# Mutating a minibinder against a Vagococcus isochorismatase-like protein

Our target was the isochorismatase-like domain-containing protein from Vagococcus.

Target sequence: MLQDALIVIDLQRGVHTLEAPLYGLNKVIKGVNDRIDLYREANKAIIFVQHFNETNLVKGSKPWELFSVLKNEPTDSYIDKDTANSFYNTTLLDVLKEKEINSIEFCGAQTEYCVDTAVRFAQGSGYSCYVTPGLHTTSDSELLAAEQIIAHHDNIWRNWFLNN

Starting binder: SEAYREELKEEIKEIIEELMEMDGEDKEVQSLENYFEVMAEDLDAAELEYFLAKVEEELAKARAR

Backbone model:
Amino acid sequence: MLQDALIVIDLQRGVHTLEAPLYGLNKVIKGVNDRIDLYREANKAIIFVQHFNETNLVKGSKPWELFSVLKNEPTDSYIDKDTANSFYNTTLLDVLKEKEINSIEFCGAQTEYCVDTAVRFAQGSGYSCYVTPGLHTTSDSELLAAEQIIAHHDNIWRNWFLNN
Amino acid sequence: SEAYREELKEEIKEIIEELMEMDGEDKEVQSLENYFEVMAEDLDAAELEYFLAKVEEELAKARAR
């Protein structure tokens, strides 16, 4: 089922390294590209969010760029952010209002940071929120495996935040 | 060159396929496959040479088991 918009969060070259790989990112990107195809065919909004900072994700640098295998197009919408919150001090809310978006599917990385923040903030702002299982990921933390973090957030979101 | 980059990618792909057949449930093997599938088109020749060395090292470990 498609929503009014697909928001793809932080699928950028600098977030996936040999030293701190995003769990199963190849499979996540394949699924995200499948969703992009569906949204594009239906003429629904596709929005890419890119994080920037002054260190490893400098705006305009190679690490800041979206993965080249991602099916983004110049005509899609693009949002730059420098915090975990895709809505904070960005044009995202303006874009959503302009396009009359009421329901949003989220995907991307990292599960417990930018994806979680976007889901919770959007729900609190009155949007119907959806996440397809398997379309978000993160790295291992000191305390938890990435798989545990992913499953834990899927469970919390399904029970408290998502419209299903 | 582009031809050299393609040669490196093909060699890396073959090694990863062998690793996946030998020990596809190993977390390090899965991580190497994951990295290659996502990053291969974004890596220059020097980065590909470095990655080739990493997958060759893992193959040697797998064969020693």

Every structure and every shift in binding described here came from computation, not from measurement.

## 1. F51K

We began with F51K, and predicted affinity decreased sharply. In the starting design, our first reference, F51 on the binder's third helix rested against the target's L18. With lysine, no reliable complex emerged, probably because a charged group made a poor partner for leucine.

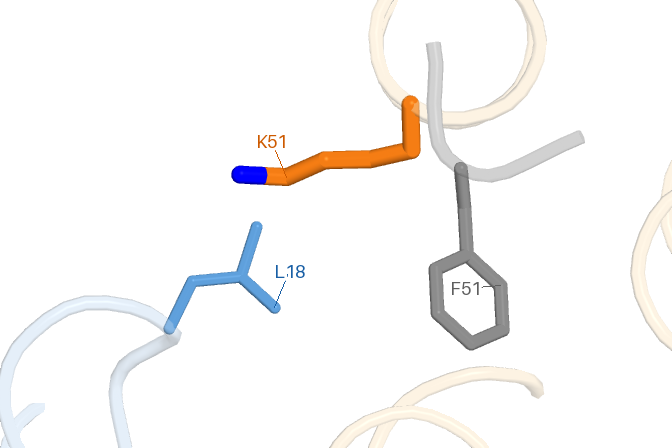
F51K beside target L18, with the old side chain in gray, the new one in orange and the target in blue. Each close-up shows one of several predicted models, with close polar atoms joined by dashes; some don't hold up in repeat predictions, and the text doesn't count them.

## 2. E33G

E33G underperformed in silico. The binder's E33, on the second helix, only grazed target N26, and glycine made no lasting contact. So small a loss hardly explained the result; glycine may instead have loosened the helix.

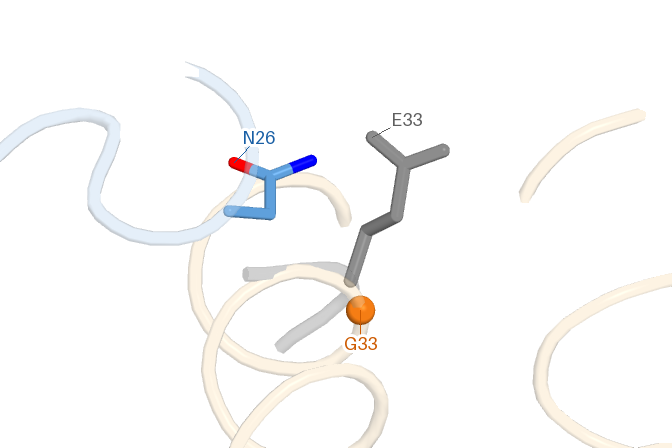
E33G beside target N26.

## 3. E17D+Y35F

E17D+Y35F outperformed the starting design in silico and became the reference. Binder position 17, on the first helix, had no stable target contact before or after. On the second helix, Y35 had lain against target T17 and L18, and phenylalanine reached H16 as well. Shedding the hydroxyl may have let the ring settle closer, although neither mutation was tested alone.

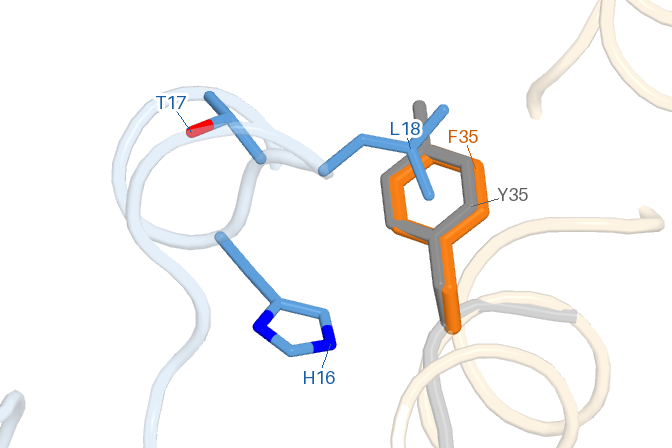
Y35F with target H16, T17 and L18.

## 4. N34S

N34S was inferior by the score. The binder's N34, on the second helix, hydrogen-bonded to the target backbone at L22, L25 and N26 and nestled against G24, L25 and N26. Serine still bonded to L25 and N26, but lost the L22 bond and the packing against G24 and L25. It was apparently too short to span this stretch.

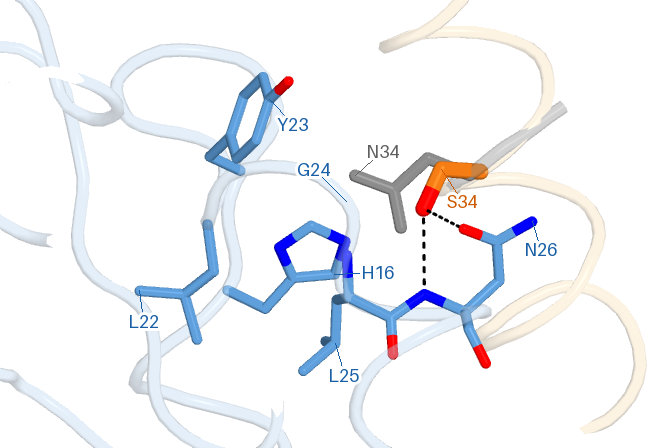
N34S with target H16 and L22 through N26.

## 5. E33H+F35L

E33H+F35L was expected to reduce affinity greatly. It replaced both the binder glutamate that brushed target N26 and the ring that covered H16, T17 and L18, and the binder could no longer be placed with confidence. Branched leucine may have fitted that surface poorly, but the histidine could also have contributed.

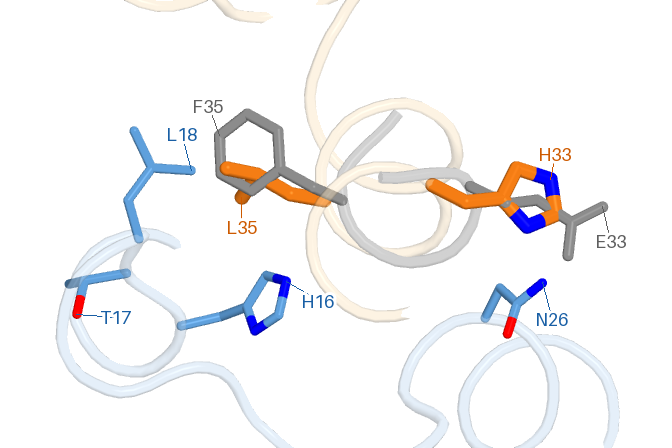
E33H+F35L with target H16, T17, L18 and N26.

## 6. M39F+F51E

With M39F+F51E, predicted affinity decreased steeply. Binder M39 had leaned on target F67, and binder F51 on target L18; the mutant had no dependable binding mode. As in our first step, a charge replaced the ring at 51, which makes it a natural suspect, though added bulk at 39 may have mattered too.

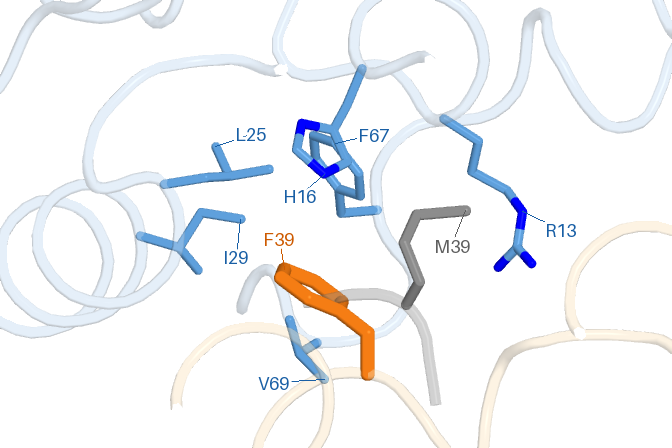
M39F among target residues including R13, H16 and F67.

## 7. N34E

N34E badly underperformed the reference in silico, leaving the binder's placement uncertain. Recall that the asparagine bonded to the target backbone at L22, L25 and N26. Its amide can both donate and accept hydrogen bonds, whereas glutamate's longer, charged side chain only accepts them, so the network probably could not form.

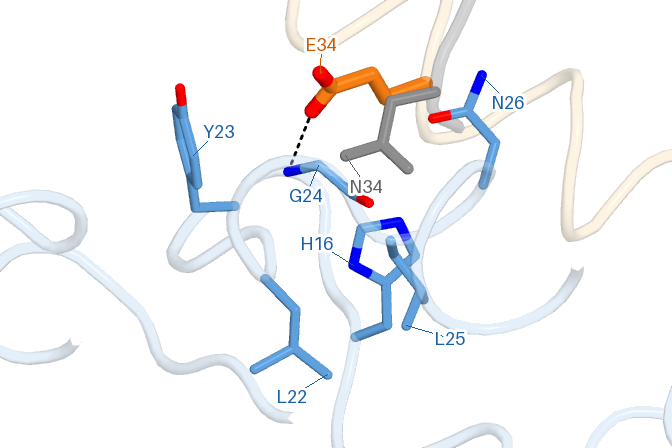
N34E with target H16 and L22 through N26.

## 8. V38L

V38L was far inferior by the score. From the binder's second helix, V38 sat among target H16, L25, N26, I29 and F67, in a largely hydrophobic pocket. Leucine gave no convincing complex despite being hydrophobic too, which suggested that size and shape mattered here.

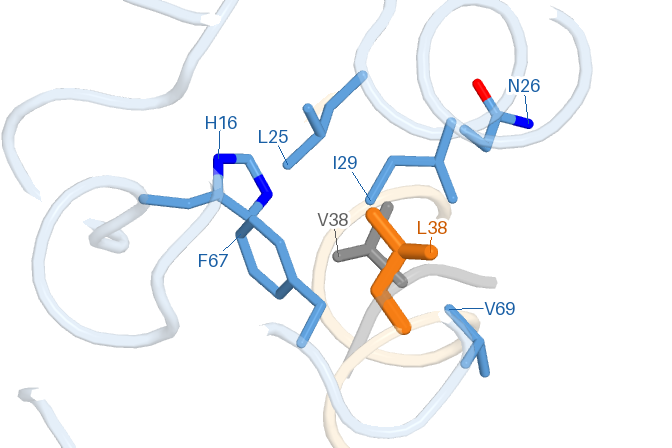
V38L among target H16, L25, N26, I29, F67 and V69.

## 9. F35Q

The next step, F35Q, brought a large decrease in predicted affinity. The binder lost the ring that lay across target H16, T17 and L18, and no trustworthy arrangement remained. A polar amide was presumably a poor substitute for that broad nonpolar face.

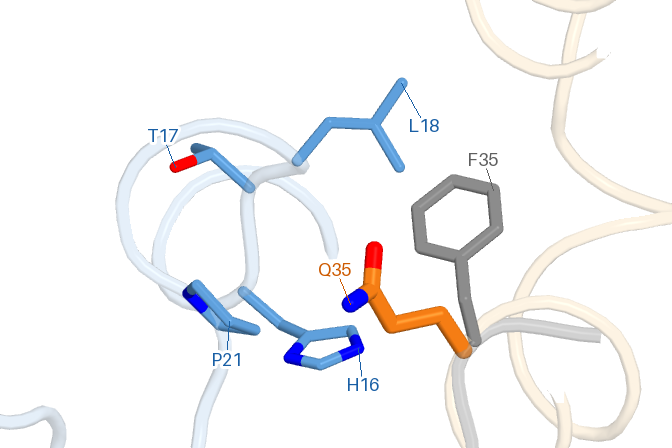
F35Q with target H16, T17, L18 and P21.

## 10. N34M+F35M

N34M+F35M underperformed heavily in silico, with no well-defined complex. The binder gave up both its amide against the target backbone and its ring against target H16, T17 and L18. Methionine cannot reproduce the amide's hydrogen bonds, so position 34 might have accounted for the loss, but this step could not separate the two.

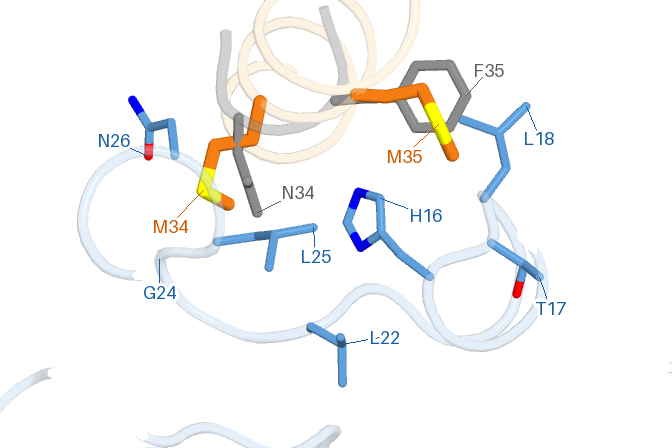
N34M+F35M with target H16 through L18, L22 and G24 through N26.

## 11. N34T

N34T was expected to reduce affinity severely, and its contacts could not be modelled reliably. Threonine is polar, but it is short and branches close to the main chain. It probably could not reach along target L22, L25 and N26 as asparagine had.

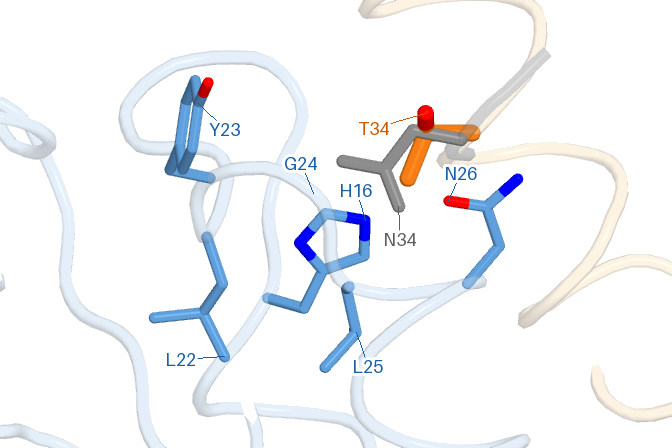
N34T with target H16 and L22 through N26.

## 12. F35M+D42T

By the score, F35M+D42T was much inferior, and the binder found no clear placement. Its D42, on the second helix, had formed a salt bridge with target R13 and hydrogen bonds to the backbone and side chain of S68. Neutral threonine could not keep that salt bridge, a plausible cause, although the binder's ring at 35 disappeared at the same time.

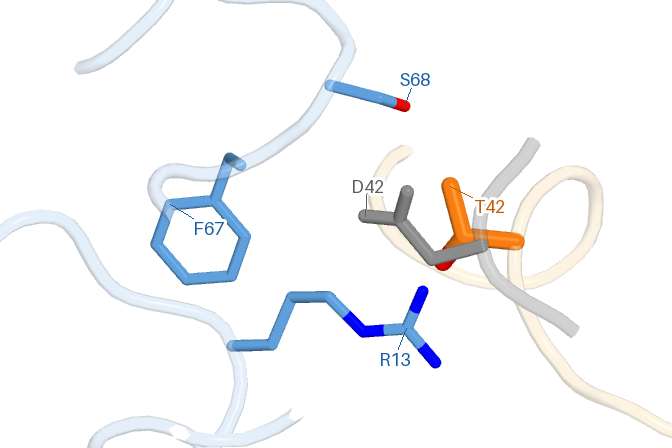
D42T with target R13, F67 and S68.

## 13. N34L

Predicted affinity decreased greatly with N34L, and no credible complex formed. Leucine resembles asparagine in outline, but its side chain offers no hydrogen bonds to target L22, L25 or N26. Shape alone, it seemed, was not enough at binder position 34.

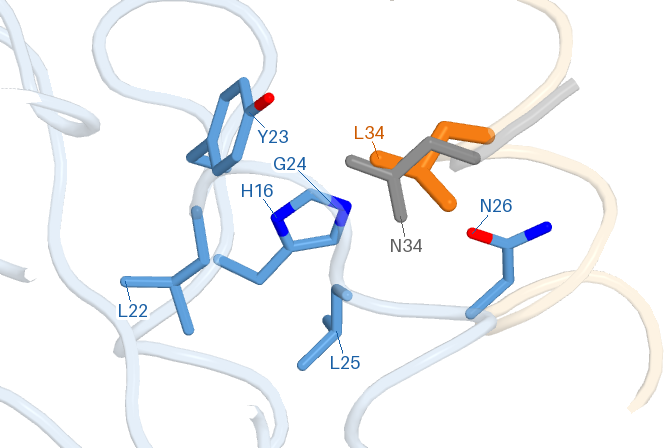
N34L with target H16 and L22 through N26.

## 14. V38H

V38H underperformed by a wide margin in silico, and its binding mode was unresolved. Histidine is larger and more polar than valine, and both properties probably suited it poorly to the pocket lined by target L25, I29 and F67.

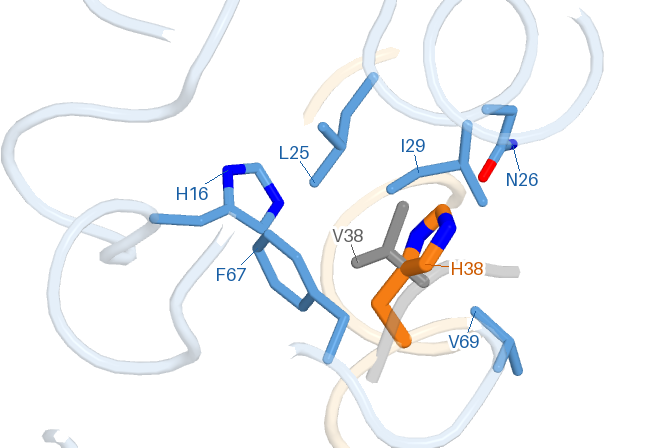
V38H among target H16, L25, N26, I29, F67 and V69.

## 15. M39S

M39S was superior by the score and joined E17D+Y35F in the reference. On the binder's second helix, methionine had pressed against target F67, whereas serine only skimmed H16 and F67. Why would less contact help? The contacts gave no answer, though a small residue may have let its neighbours seat more comfortably.

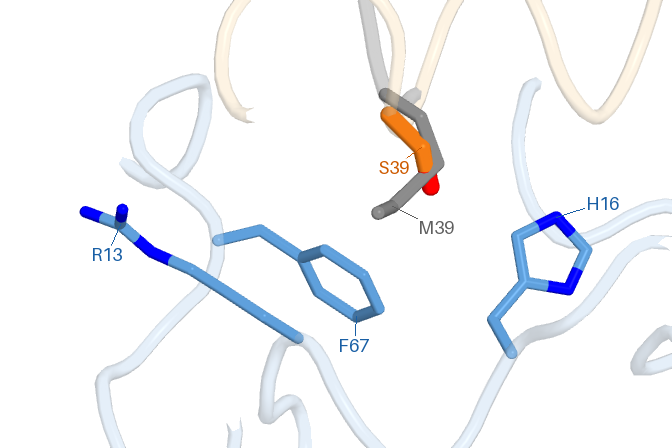
M39S with target R13, H16 and F67.

## 16. S31T+F35M

S31T+F35M left predicted affinity essentially unchanged, so the reference stayed. Binder S31 had just brushed target P21, and threonine made fuller contact. At binder position 35, methionine covered target H16, T17 and L18, as phenylalanine had. A ring was therefore apparently not essential, at least alongside the binder's T31 and S39, though a gain from one mutation could have hidden a loss from the other.

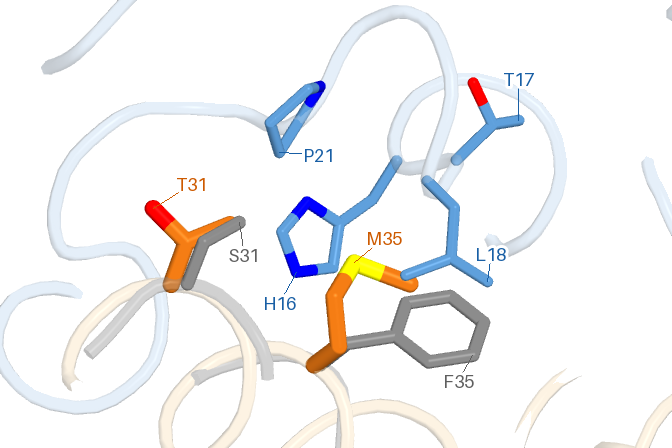
S31T+F35M with target H16, T17, L18 and P21.

## 17. E37P

E37P was expected to reduce affinity drastically. Binder E37 had rested against target N26 and hydrogen-bonded to it, while the proline variant could not be positioned reliably. Besides giving up that bond, proline lacks a backbone NH and probably distorted the second helix between the binder's N34 and V38.

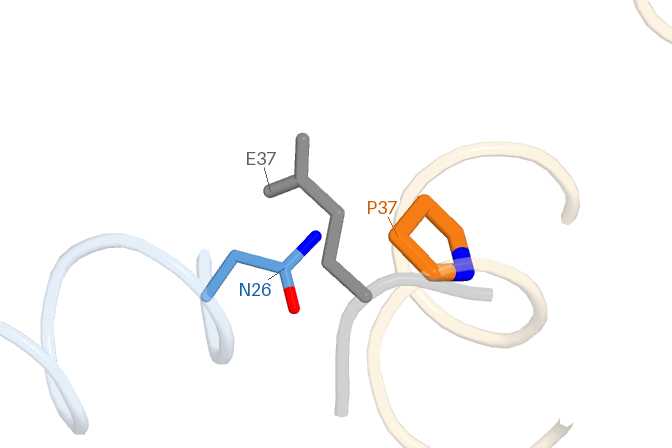
E37P beside target N26.

## 18. V38L

V38L, now made in the reference carrying M39S, again underperformed strongly in silico. This time we had contacts to read. Leucine still met target L25, N26, I29 and F67, but no longer H16. Meanwhile binder N34 lost its backbone bonds to target L22 and L25 and its packing against G24, and binder D42 picked up target K62. The larger side chain seemed to have shifted the helix, at the cost of hydrogen bonds a turn away.

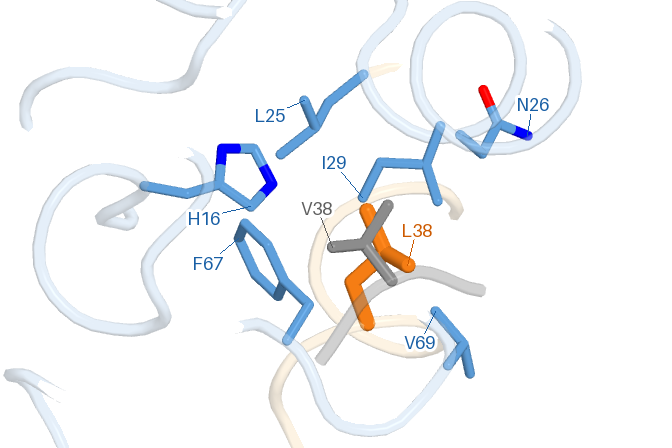
V38L with target H16, L25, N26, I29, F67 and V69.

## 19. E37H

E37H proved far inferior to the reference by the score. Where the binder's glutamate had packed against target N26 and bonded to it, histidine made only glancing contact with N26 and V69. Histidine disturbs helices much less than proline, so the interaction with N26 probably mattered in its own right.

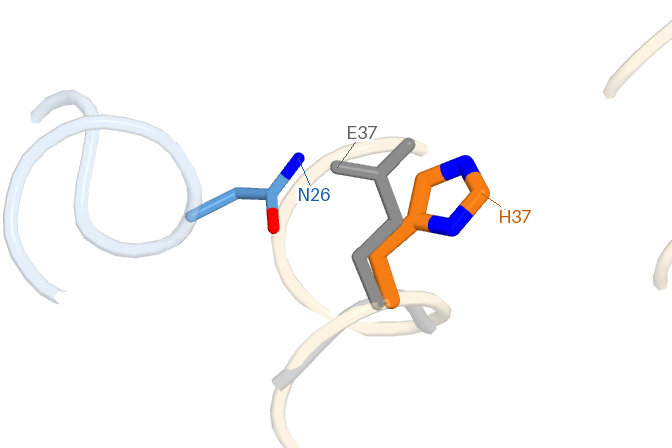
E37H beside target N26.

## What the predictions favored

The best design overall came from step 15 and carried E17D+Y35F+M39S. It far outperformed the starting binder in silico, and its interface was predicted with confidence.

Final binder: SEAYREELKEEIKEIIDELMEMDGEDKEVQSLENFFEVSAEDLDAAELEYFLAKVEEELAKARAR

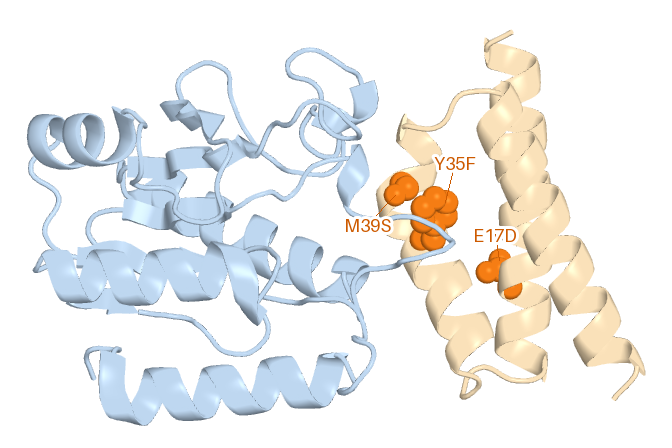
The final complex, with the target in pale blue, the binder in pale orange and the side chains of E17D+Y35F+M39S as orange spheres.

So what did this target want? The predictions favored a second helix anchored by N34 and V38. In the final model, the asparagine bonded to target H16 and to the backbone of L22, L25 and N26, while the valine fitted among H16, L25, N26, I29 and F67. Every replacement tried at either position lowered predicted affinity.

Around that core, they favored a nonpolar side chain at binder position 35, phenylalanine or possibly methionine, against target H16, T17 and L18, and a small serine at 39. Binder E37 bonded to target N26, and binder D42 to target R13 and S68. From the third helix, F51 supplied a hydrophobic face to target L18. Two binder residues in the interface were never varied: K27, which paired with target D140, and Y50, which met target L18 and E19.

The predictions argued against extra bulk at binder position 38, losing the amide at 34, glutamine at 35, histidine at 37, charge at 51, and glycine or proline in the second helix. Removing the charge at 42 also looked risky, though it was tested only alongside another mutation.